# Side-chain substitutions in a minibinder against a DUF3247 domain-containing protein

A lone tryptophan marks the binding site on the target, a DUF3247 domain-containing protein from Gammaproteobacteria. It shares a stretch of β-strand surface with a tyrosine, a valine and a phenylalanine, and the site extends onto a neighbouring loop. All structures and binding outcomes described here are computed predictions, and none has been measured.

Target sequence: MTEAPQHLYTRQADIARMEALIQQLPDEVSVEIQLADGGSITGTVPARPTVQVFRDADGHEGFNAVVRIDDSKRPNVVHYLWLDRIATVTVLGSS

Starting binder sequence: MTLRELYELSEGATPKEAEAILAELEKFAANAKSKDMPGLSKKRLRITLQSRIAFLEAMEEAAQ

Folding the sequences together gives this model.
Amino acid sequence: MTEAPQHLYTRQADIARMEALIQQLPDEVSVEIQLADGGSITGTVPARPTVQVFRDADGHEGFNAVVRIDDSKRPNVVHYLWLDRIATVTVLGSS
Amino acid sequence: MTLRELYELSEGATPKEAEAILAELEKFAANAKSKDMPGLSKKRLRITLQSRIAFLEAMEEAAQ
């Protein structure tokens, strides 16, 4: 379990990085997501994520975003991913 | 209330607050889109709120 504040960002550079990732995640796009921990997920983005305010267990507030990925190989599987845990996005196509 | 107003309420919302916003959001037409905030729609806001709730509840459970 991670309680580290690194999931919450306040610096303009970090927010800009999240917004750059969001540009690769428009509605209904098919993507392969490479995770920072080395895993990958393939699926469809049903809606572009937005940067929002979140609060950690210590009460610190900051910005991050959560993207929903509907898994393409397992049709009842949905992933909710922090944008800061995404290493790369490879666009496979839009639907 | 408007979609923009609901979106503004969703920022920083707790899970309970986000569920109340979802209830208000579901009163909108399925294809509703904001004229005040380009790109904001009922679908995007629903998924944003649902994603927020799922994530915040996971964080709270991990803290216990």
């Amino acid at each position: 379990m991670t309680e580290a504040p690194q999931h919450l960002y306040t610096r303009q550079a970090d927010i800009a990085r999240m917004e750059a990732l969001i540009q690769q995640l428009p509605d209904e796009v098919s993507v392969e997501i490479q995770l920072a921990d080395g895993g990958s997920i393939t699926g469809t983005v049903p809606a572009r994520p937005t940067v929002q305010v979140f609060r950690d267990a210590d009460g610190h507030e900051g910005f991050n975003a959560v993207v929903r990925i509907d898994d393409s190989k397992r049709p009842n599987v949905v992933h909710y991913l922090w944008l800061d845990r995404i290493a790369t996005v490879t666009v496979l196509g839009s639907s | 209330m408007t979609l923009r107003e609901l979106y503004e309420l969703s920022e920083g919302a707790t899970p309970k607050e986000a569920e109340a916003i979802l209830a208000e959001l579901e009163k909108f037409a399925a294809n509703a889109k904001s004229k005040d905030m380009p790109g904001l729609s009922k679908k995007r806001l629903r998924i944003t709120l649902q994603s927020r709730i799922a994530f915040l509840e996971a964080m709270e459970e991990a803290a216990q």

The binder is a helical protein of 64 residues that meets the target mainly through helix 3. Early in that helix, Lys43 and Arg44 form salt bridges with target Glu28 and Asp27, respectively. Further along, binder Ser51, Ala54, Phe55 and Met59 cover the patch formed by target Val66, Tyr80 and Trp82. Each variant is made from the best design so far and compared with it, and all substitutions are in the binder.

## Phe55→Val

Phe55→Val, in helix 3, is expected to enhance affinity greatly. Valine rests against target Val66 and Trp82, just as the phenylalanine does, and binder Arg52 gains a hydrogen bond to target Gln52. The smaller side chain may let the helix settle more comfortably while still covering the hydrophobic patch. Val55 is carried forward.

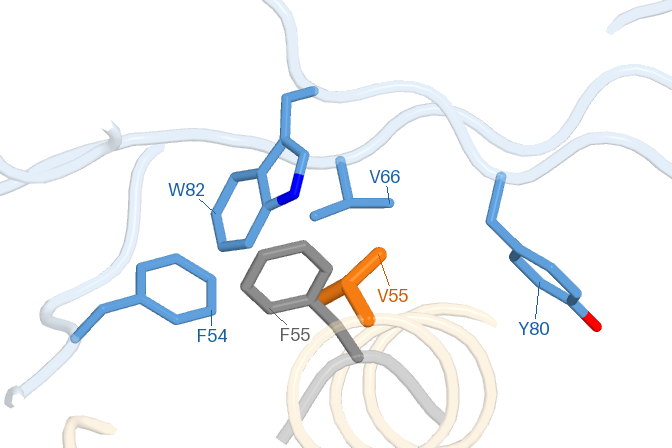
Phe55→Val is shown with the old side chain in gray, the new one in orange, and target Phe54, Val66, Tyr80 and Trp82 in blue. Each close-up shows one of several predicted models, with close polar atoms joined by dashes; the description keeps to bonds found in a majority of the models.

## Gly12→Asn

Predicted affinity is about the same with Gly12→Asn, in the loop after helix 1. Glycine uses its backbone to hydrogen-bond with target Arg55 and the backbone of target Val53, whereas asparagine simply leans on Val53. New backbone hydrogen bonds from binder Ser10 to target Gln52 and from binder Glu11 to target Val53 may offset the loss. Gly12 stays.

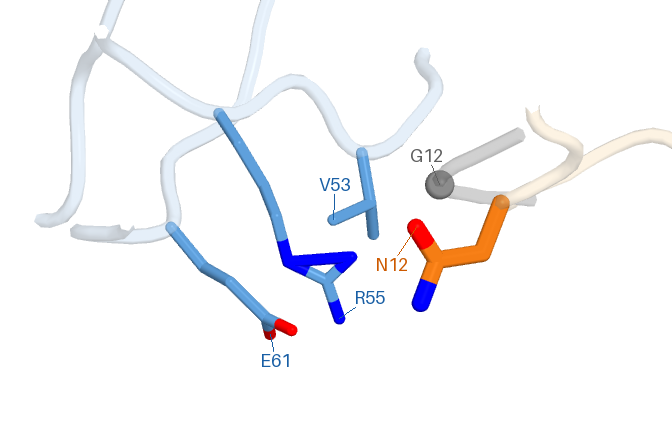
Gly12→Asn is shown beside target Val53, Arg55 and Glu61.

## Glu11→Arg/Leu56→Phe

The Glu11→Arg/Leu56→Phe variant is expected to be a weaker binder. In the loop, Arg11 bonds backbone to backbone with target Val53 but lacks the glutamate's contact with target Gln52. In helix 3, Leu56 lies against target Phe54, while its replacement only grazes target Arg55. Either loss could be responsible, and neither substitution is kept.

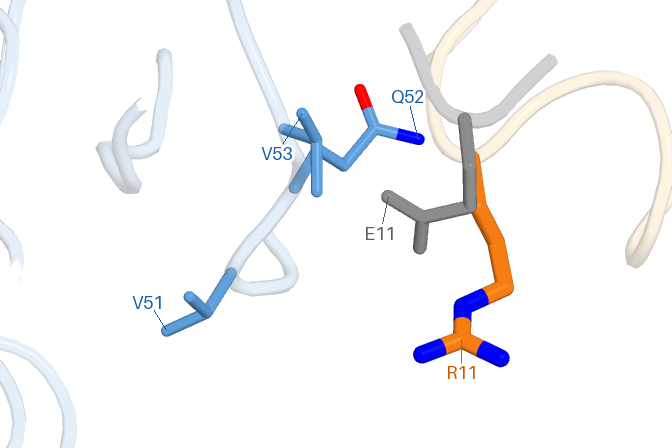
Glu11→Arg appears with target Val51, Gln52 and Val53.

## Leu56→Lys

Leu56→Lys is inferior by the score. Lysine finds no lasting partner on the target, and binder Arg44 also loses touch with target Ala47. The leucine's nonpolar contact with the ring of target Phe54 appears to be worth having, and a flexible, charged side chain does not reproduce it. Leu56 is retained.

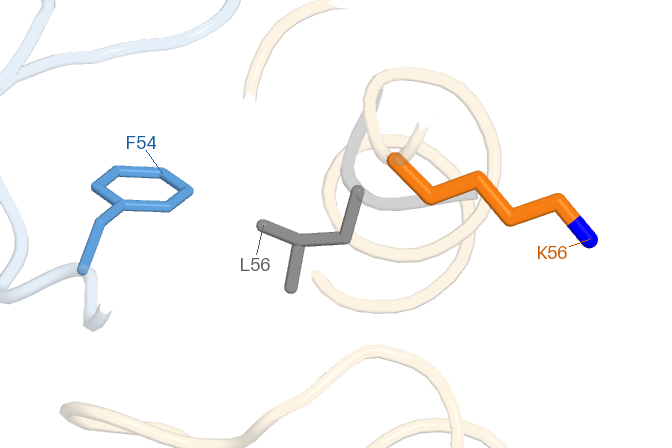
Leu56→Lys is drawn next to target Phe54.

## Arg52→Ile/Ala62→Trp

Together, Arg52→Ile/Ala62→Trp in helix 3 are expected to reduce affinity sharply. Isoleucine still touches target Phe54 but cannot supply the arginine's hydrogen bonds to target Gln52 and the Val53 backbone. Trp62 reaches target Pro5 from a position that previously had no stable contact. The missing hydrogen bonds are a plausible cause, though this pair does not separate the two effects. Both substitutions are dropped.

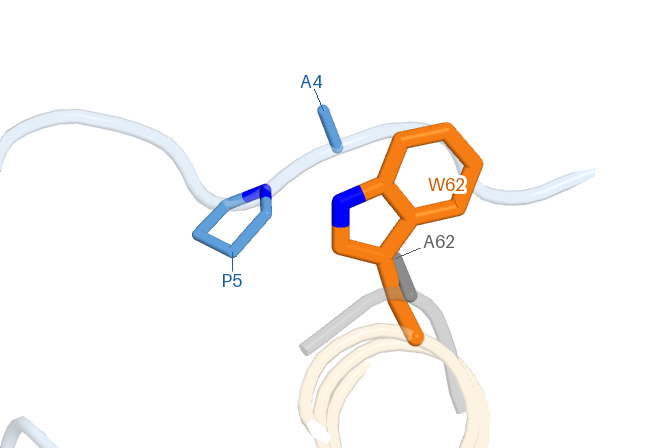
Ala62→Trp is shown with target Ala4 and Pro5.

## Gln50→Leu

Gln50→Leu, also in helix 3, is far inferior by the score. The glutamine only brushes target Arg68 and Tyr80, yet the leucine variant cannot be placed reliably on the target. Such light contacts do not explain so large an effect. Gln50 remains.

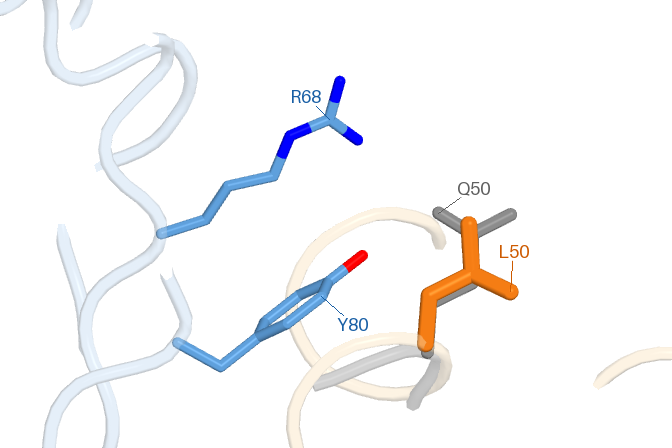
Gln50→Leu is shown near target Arg68 and Tyr80, with the variant superimposed on the earlier design's pose.

## Arg52→Met

A much weaker binder is expected from Arg52→Met. Methionine preserves the contact with target Phe54, and binder Met59 picks up one with target Asp56, but the hydrogen bonds to target Gln52 and the Val53 backbone disappear. This single substitution suggests that the arginine's polar tip matters, and that a long nonpolar chain is not enough. Arg52 is kept.

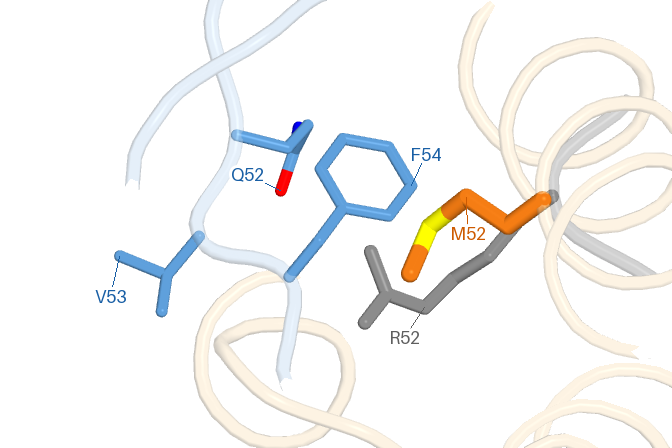
Arg52→Met appears alongside target Gln52, Val53 and Phe54.

## Tyr7→Phe/Arg44→Gln

Tyr7→Phe/Arg44→Gln is expected to enhance affinity. In helix 1, Phe7 sits against target Thr50, where the tyrosine only skims Thr50 and Val51. In helix 3, Gln44 gives up the salt bridge to target Asp27, keeps the contact with target Ala47 and adds a hydrogen bond to the backbone of target Arg48.

The neutral amide also removes a positive charge from the vicinity of that target arginine, which may repay the lost salt bridge. The gain cannot be assigned to either substitution alone, and both are carried forward.

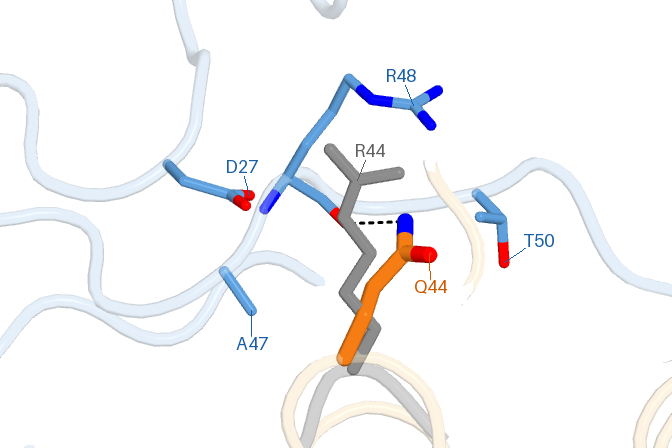
Arg44→Gln is shown among target Asp27, Ala47, Arg48 and Thr50.

## Glu11→Gln

With Glu11→Gln, the design is expected to be a stronger binder. In this background the glutamate hardly reaches target Gln52, whereas glutamine lies against Gln52 and Val53 and hydrogen-bonds to the Val53 backbone. An amide can donate a hydrogen bond where a carboxylate cannot, which probably suits this strand.

Other binder residues engage as well: Ser10 hydrogen-bonds to target Gln52, Gly12 pairs its backbone with that of target Val53, and Gln44 meets target Thr50. Gln11 joins the best design so far.

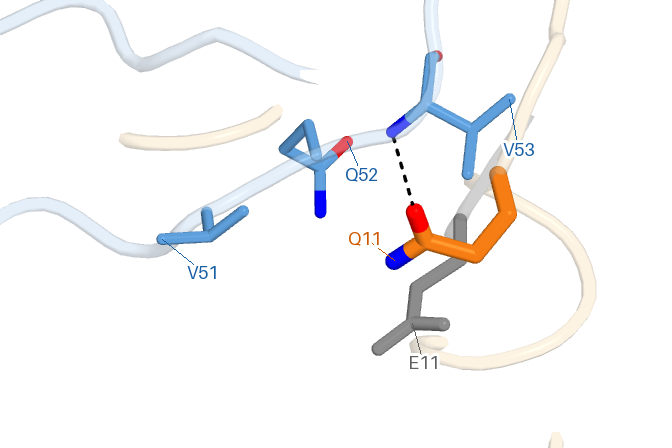
Glu11→Gln is drawn with target Val51, Gln52 and Val53.

## Gln44→Phe/Met59→Ala

By the score, Gln44→Phe/Met59→Ala is far inferior. No dependable bound arrangement emerges, so only the old contacts offer clues. Phenylalanine has no side-chain group to hydrogen-bond with the backbone of target Arg48, and alanine is probably too short to replace methionine against target Trp82. Neither substitution is adopted.

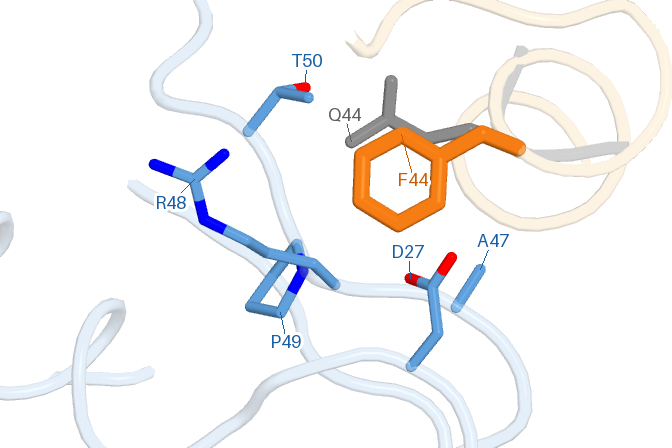
Gln44→Phe is shown with target Asp27, Ala47, Arg48, Pro49 and Thr50, the variant overlaid on the earlier design's pose.

## Val55→Phe

Restoring the starting residue with Val55→Phe is expected to reduce affinity. The ring touches target Tyr80 and Leu81 as well as Val66 and Trp82, but binder Lys43 no longer rests against target Pro46. Extra bulk here may disturb the seating of the helix several turns away, so broader local contact need not mean a better fit. Val55 stays.

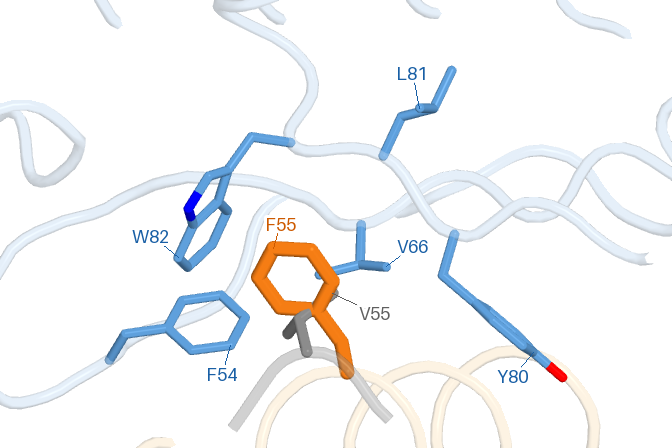
Val55→Phe appears with target Phe54, Val66, Tyr80, Leu81 and Trp82.

## Val55→Trp

The Val55→Trp variant is expected to be a far weaker binder. Tryptophan keeps target Val66 and Trp82 as partners and reaches target Ala4, while binder Leu56 parts from target Phe54 and binder Met59 from target Trp82. The large indole seems to hold its neighbours off the surface, consistent with a penalty that grows from phenylalanine to tryptophan. Valine is again retained.

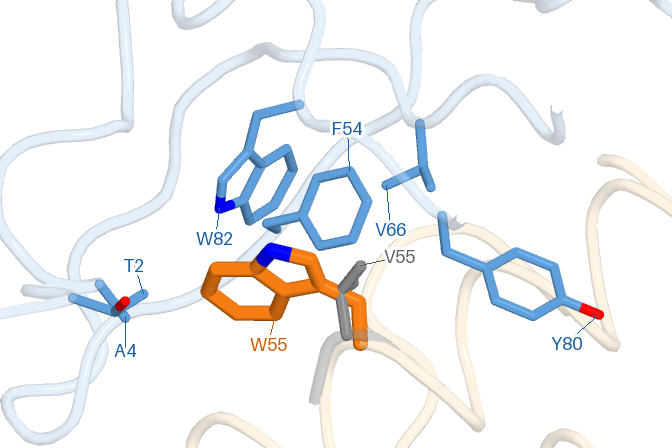
Val55→Trp is shown with target Thr2, Ala4, Phe54, Val66, Tyr80 and Trp82.

## Gln50→Met/Leu56→Glu

A large reduction in affinity is expected for Gln50→Met/Leu56→Glu. The binder adopts a different pose, in which Met50 lies against target Pro46, Ala47 and Arg68, and Glu56 has no consistent contact in place of the leucine's with target Phe54. A nonpolar residue at 50 might favor another placement, and a charge at 56 might loosen the original one. Their shares cannot be separated, and the pair is set aside.

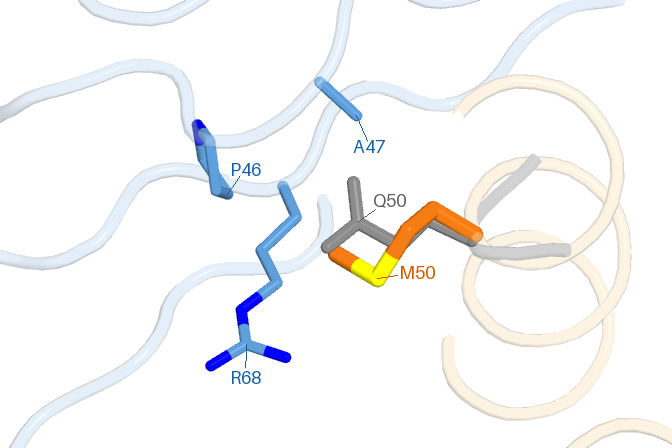
Gln50→Met is shown beside target Pro46, Ala47 and Arg68, with the old binder superimposed on the new pose.

## Gln44→His/Ser51→Met

Gln44→His/Ser51→Met is inferior by the score. Histidine keeps the contact with target Ala47 and the bond to the Arg48 backbone, but loses target Thr50. In the middle of helix 3, Met51 adds target Val67 to the serine's partners, Val66 and Tyr80.

Elsewhere, binder Met59 gains target Phe54, binder Ser10 loses its bond to target Gln52, and binder Gln11 trades its earlier Val53 contacts for new bonds to the backbone of target Val51 and Val53. Added bulk at 51 might cause this rearrangement, but the histidine could also contribute. Neither is kept.

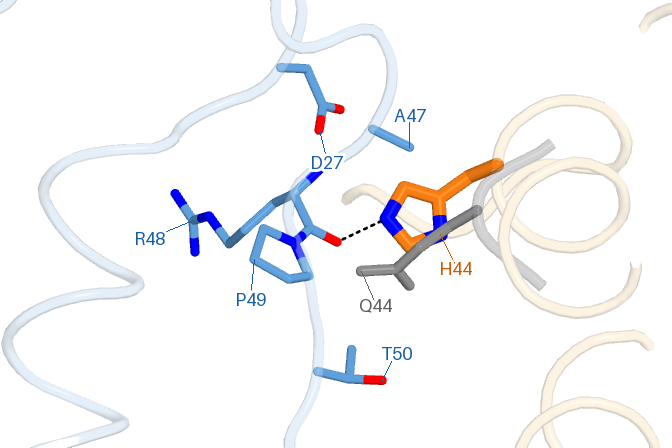
Gln44→His is drawn among target Asp27, Ala47, Arg48, Pro49 and Thr50.

## Lys43→Leu/Arg52→Lys

Lys43→Leu/Arg52→Lys is expected to reduce affinity severely. The variant's position on the target is uncertain, so its contacts cannot be read. Leucine cannot make Lys43's salt bridge to target Glu28 or its hydrogen bond to the backbone of target Pro46. Lysine at 52 keeps the charge but may not bridge target Gln52 and Val53 as the broader guanidinium group does. Either change could be costly, and both are discarded.

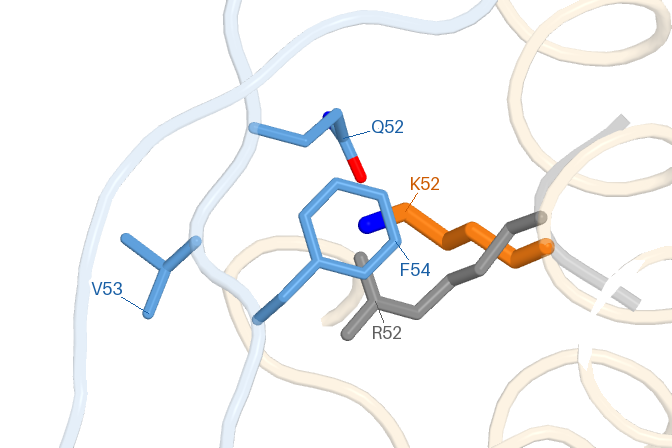
Arg52→Lys appears with target Gln52, Val53 and Phe54, the variant overlaid on the earlier design's pose.

## Gly12→Val

Gly12→Val is expected to give a weaker binder. Valine touches target Val53 but loses the glycine's backbone bonds to Val53 and Arg55. Binder Gln11 gains a backbone pairing with target Val53 while losing its previous hydrogen bond and packing there, and binder Ser10 lets go of target Gln52. The β-branched side chain may restrict the loop more than asparagine does, although asparagine is tolerated in a different background, with Glu11. Gly12 is retained.

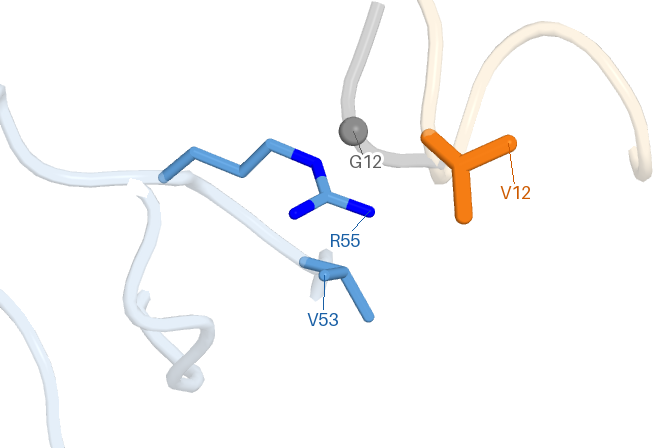
Gly12→Val is shown next to target Val53 and Arg55.

## Tyr7→Phe/Glu11→Gln/Arg44→Gln/Phe55→Val

The best design overall carries Tyr7→Phe/Glu11→Gln/Arg44→Gln/Phe55→Val. It is expected to be a much stronger binder than the start, and its interface is predicted with confidence.

Final binder sequence: MTLRELFELSQGATPKEAEAILAELEKFAANAKSKDMPGLSKKQLRITLQSRIAVLEAMEEAAQ

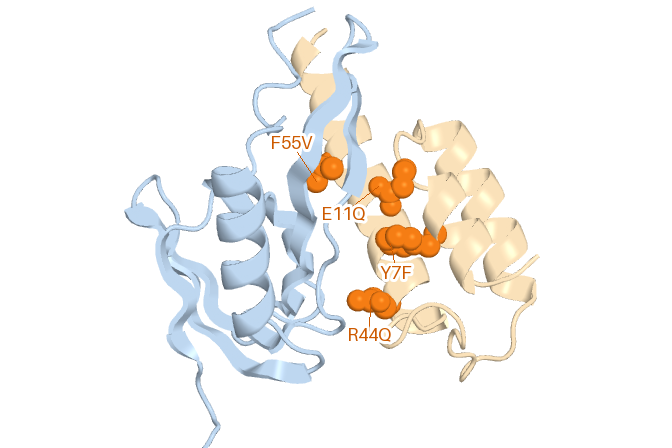
The whole final complex is shown with the target in pale blue, the binder in pale orange and the side chains that differ from the start as orange spheres.

## What the predictions favor

On the target's hydrophobic strand surface, the predictions favor nonpolar side chains of moderate size. Binder position 55 does best with a compact valine against target Val66 and Trp82, supported by binder Leu56 on target Phe54 and binder Met59 on target Trp82. The binder's small Ser51 and Ala54 cover target Tyr80, and its Ile47 meets target Pro46, Ala47 and Arg68, though positions 47 and 54 are untested.

Along target Gln52 to Arg55, they favor hydrogen bonding from binder Arg52, Ser10, Gln11 and the backbone of Gly12. Near target Pro46 to Thr50, the preferred binder combination is Phe7, a neutral Gln44 and Lys43, which also pairs with target Glu28. The evidence for those three, as for Ser51 and Met59, comes only from paired substitutions.

The predictions argue against aromatic bulk at binder position 55, a charge at 56, a nonpolar residue at 52 and valine at 12. They also disfavor a hydrophobic replacement for Gln50, however little that residue appears to touch the target.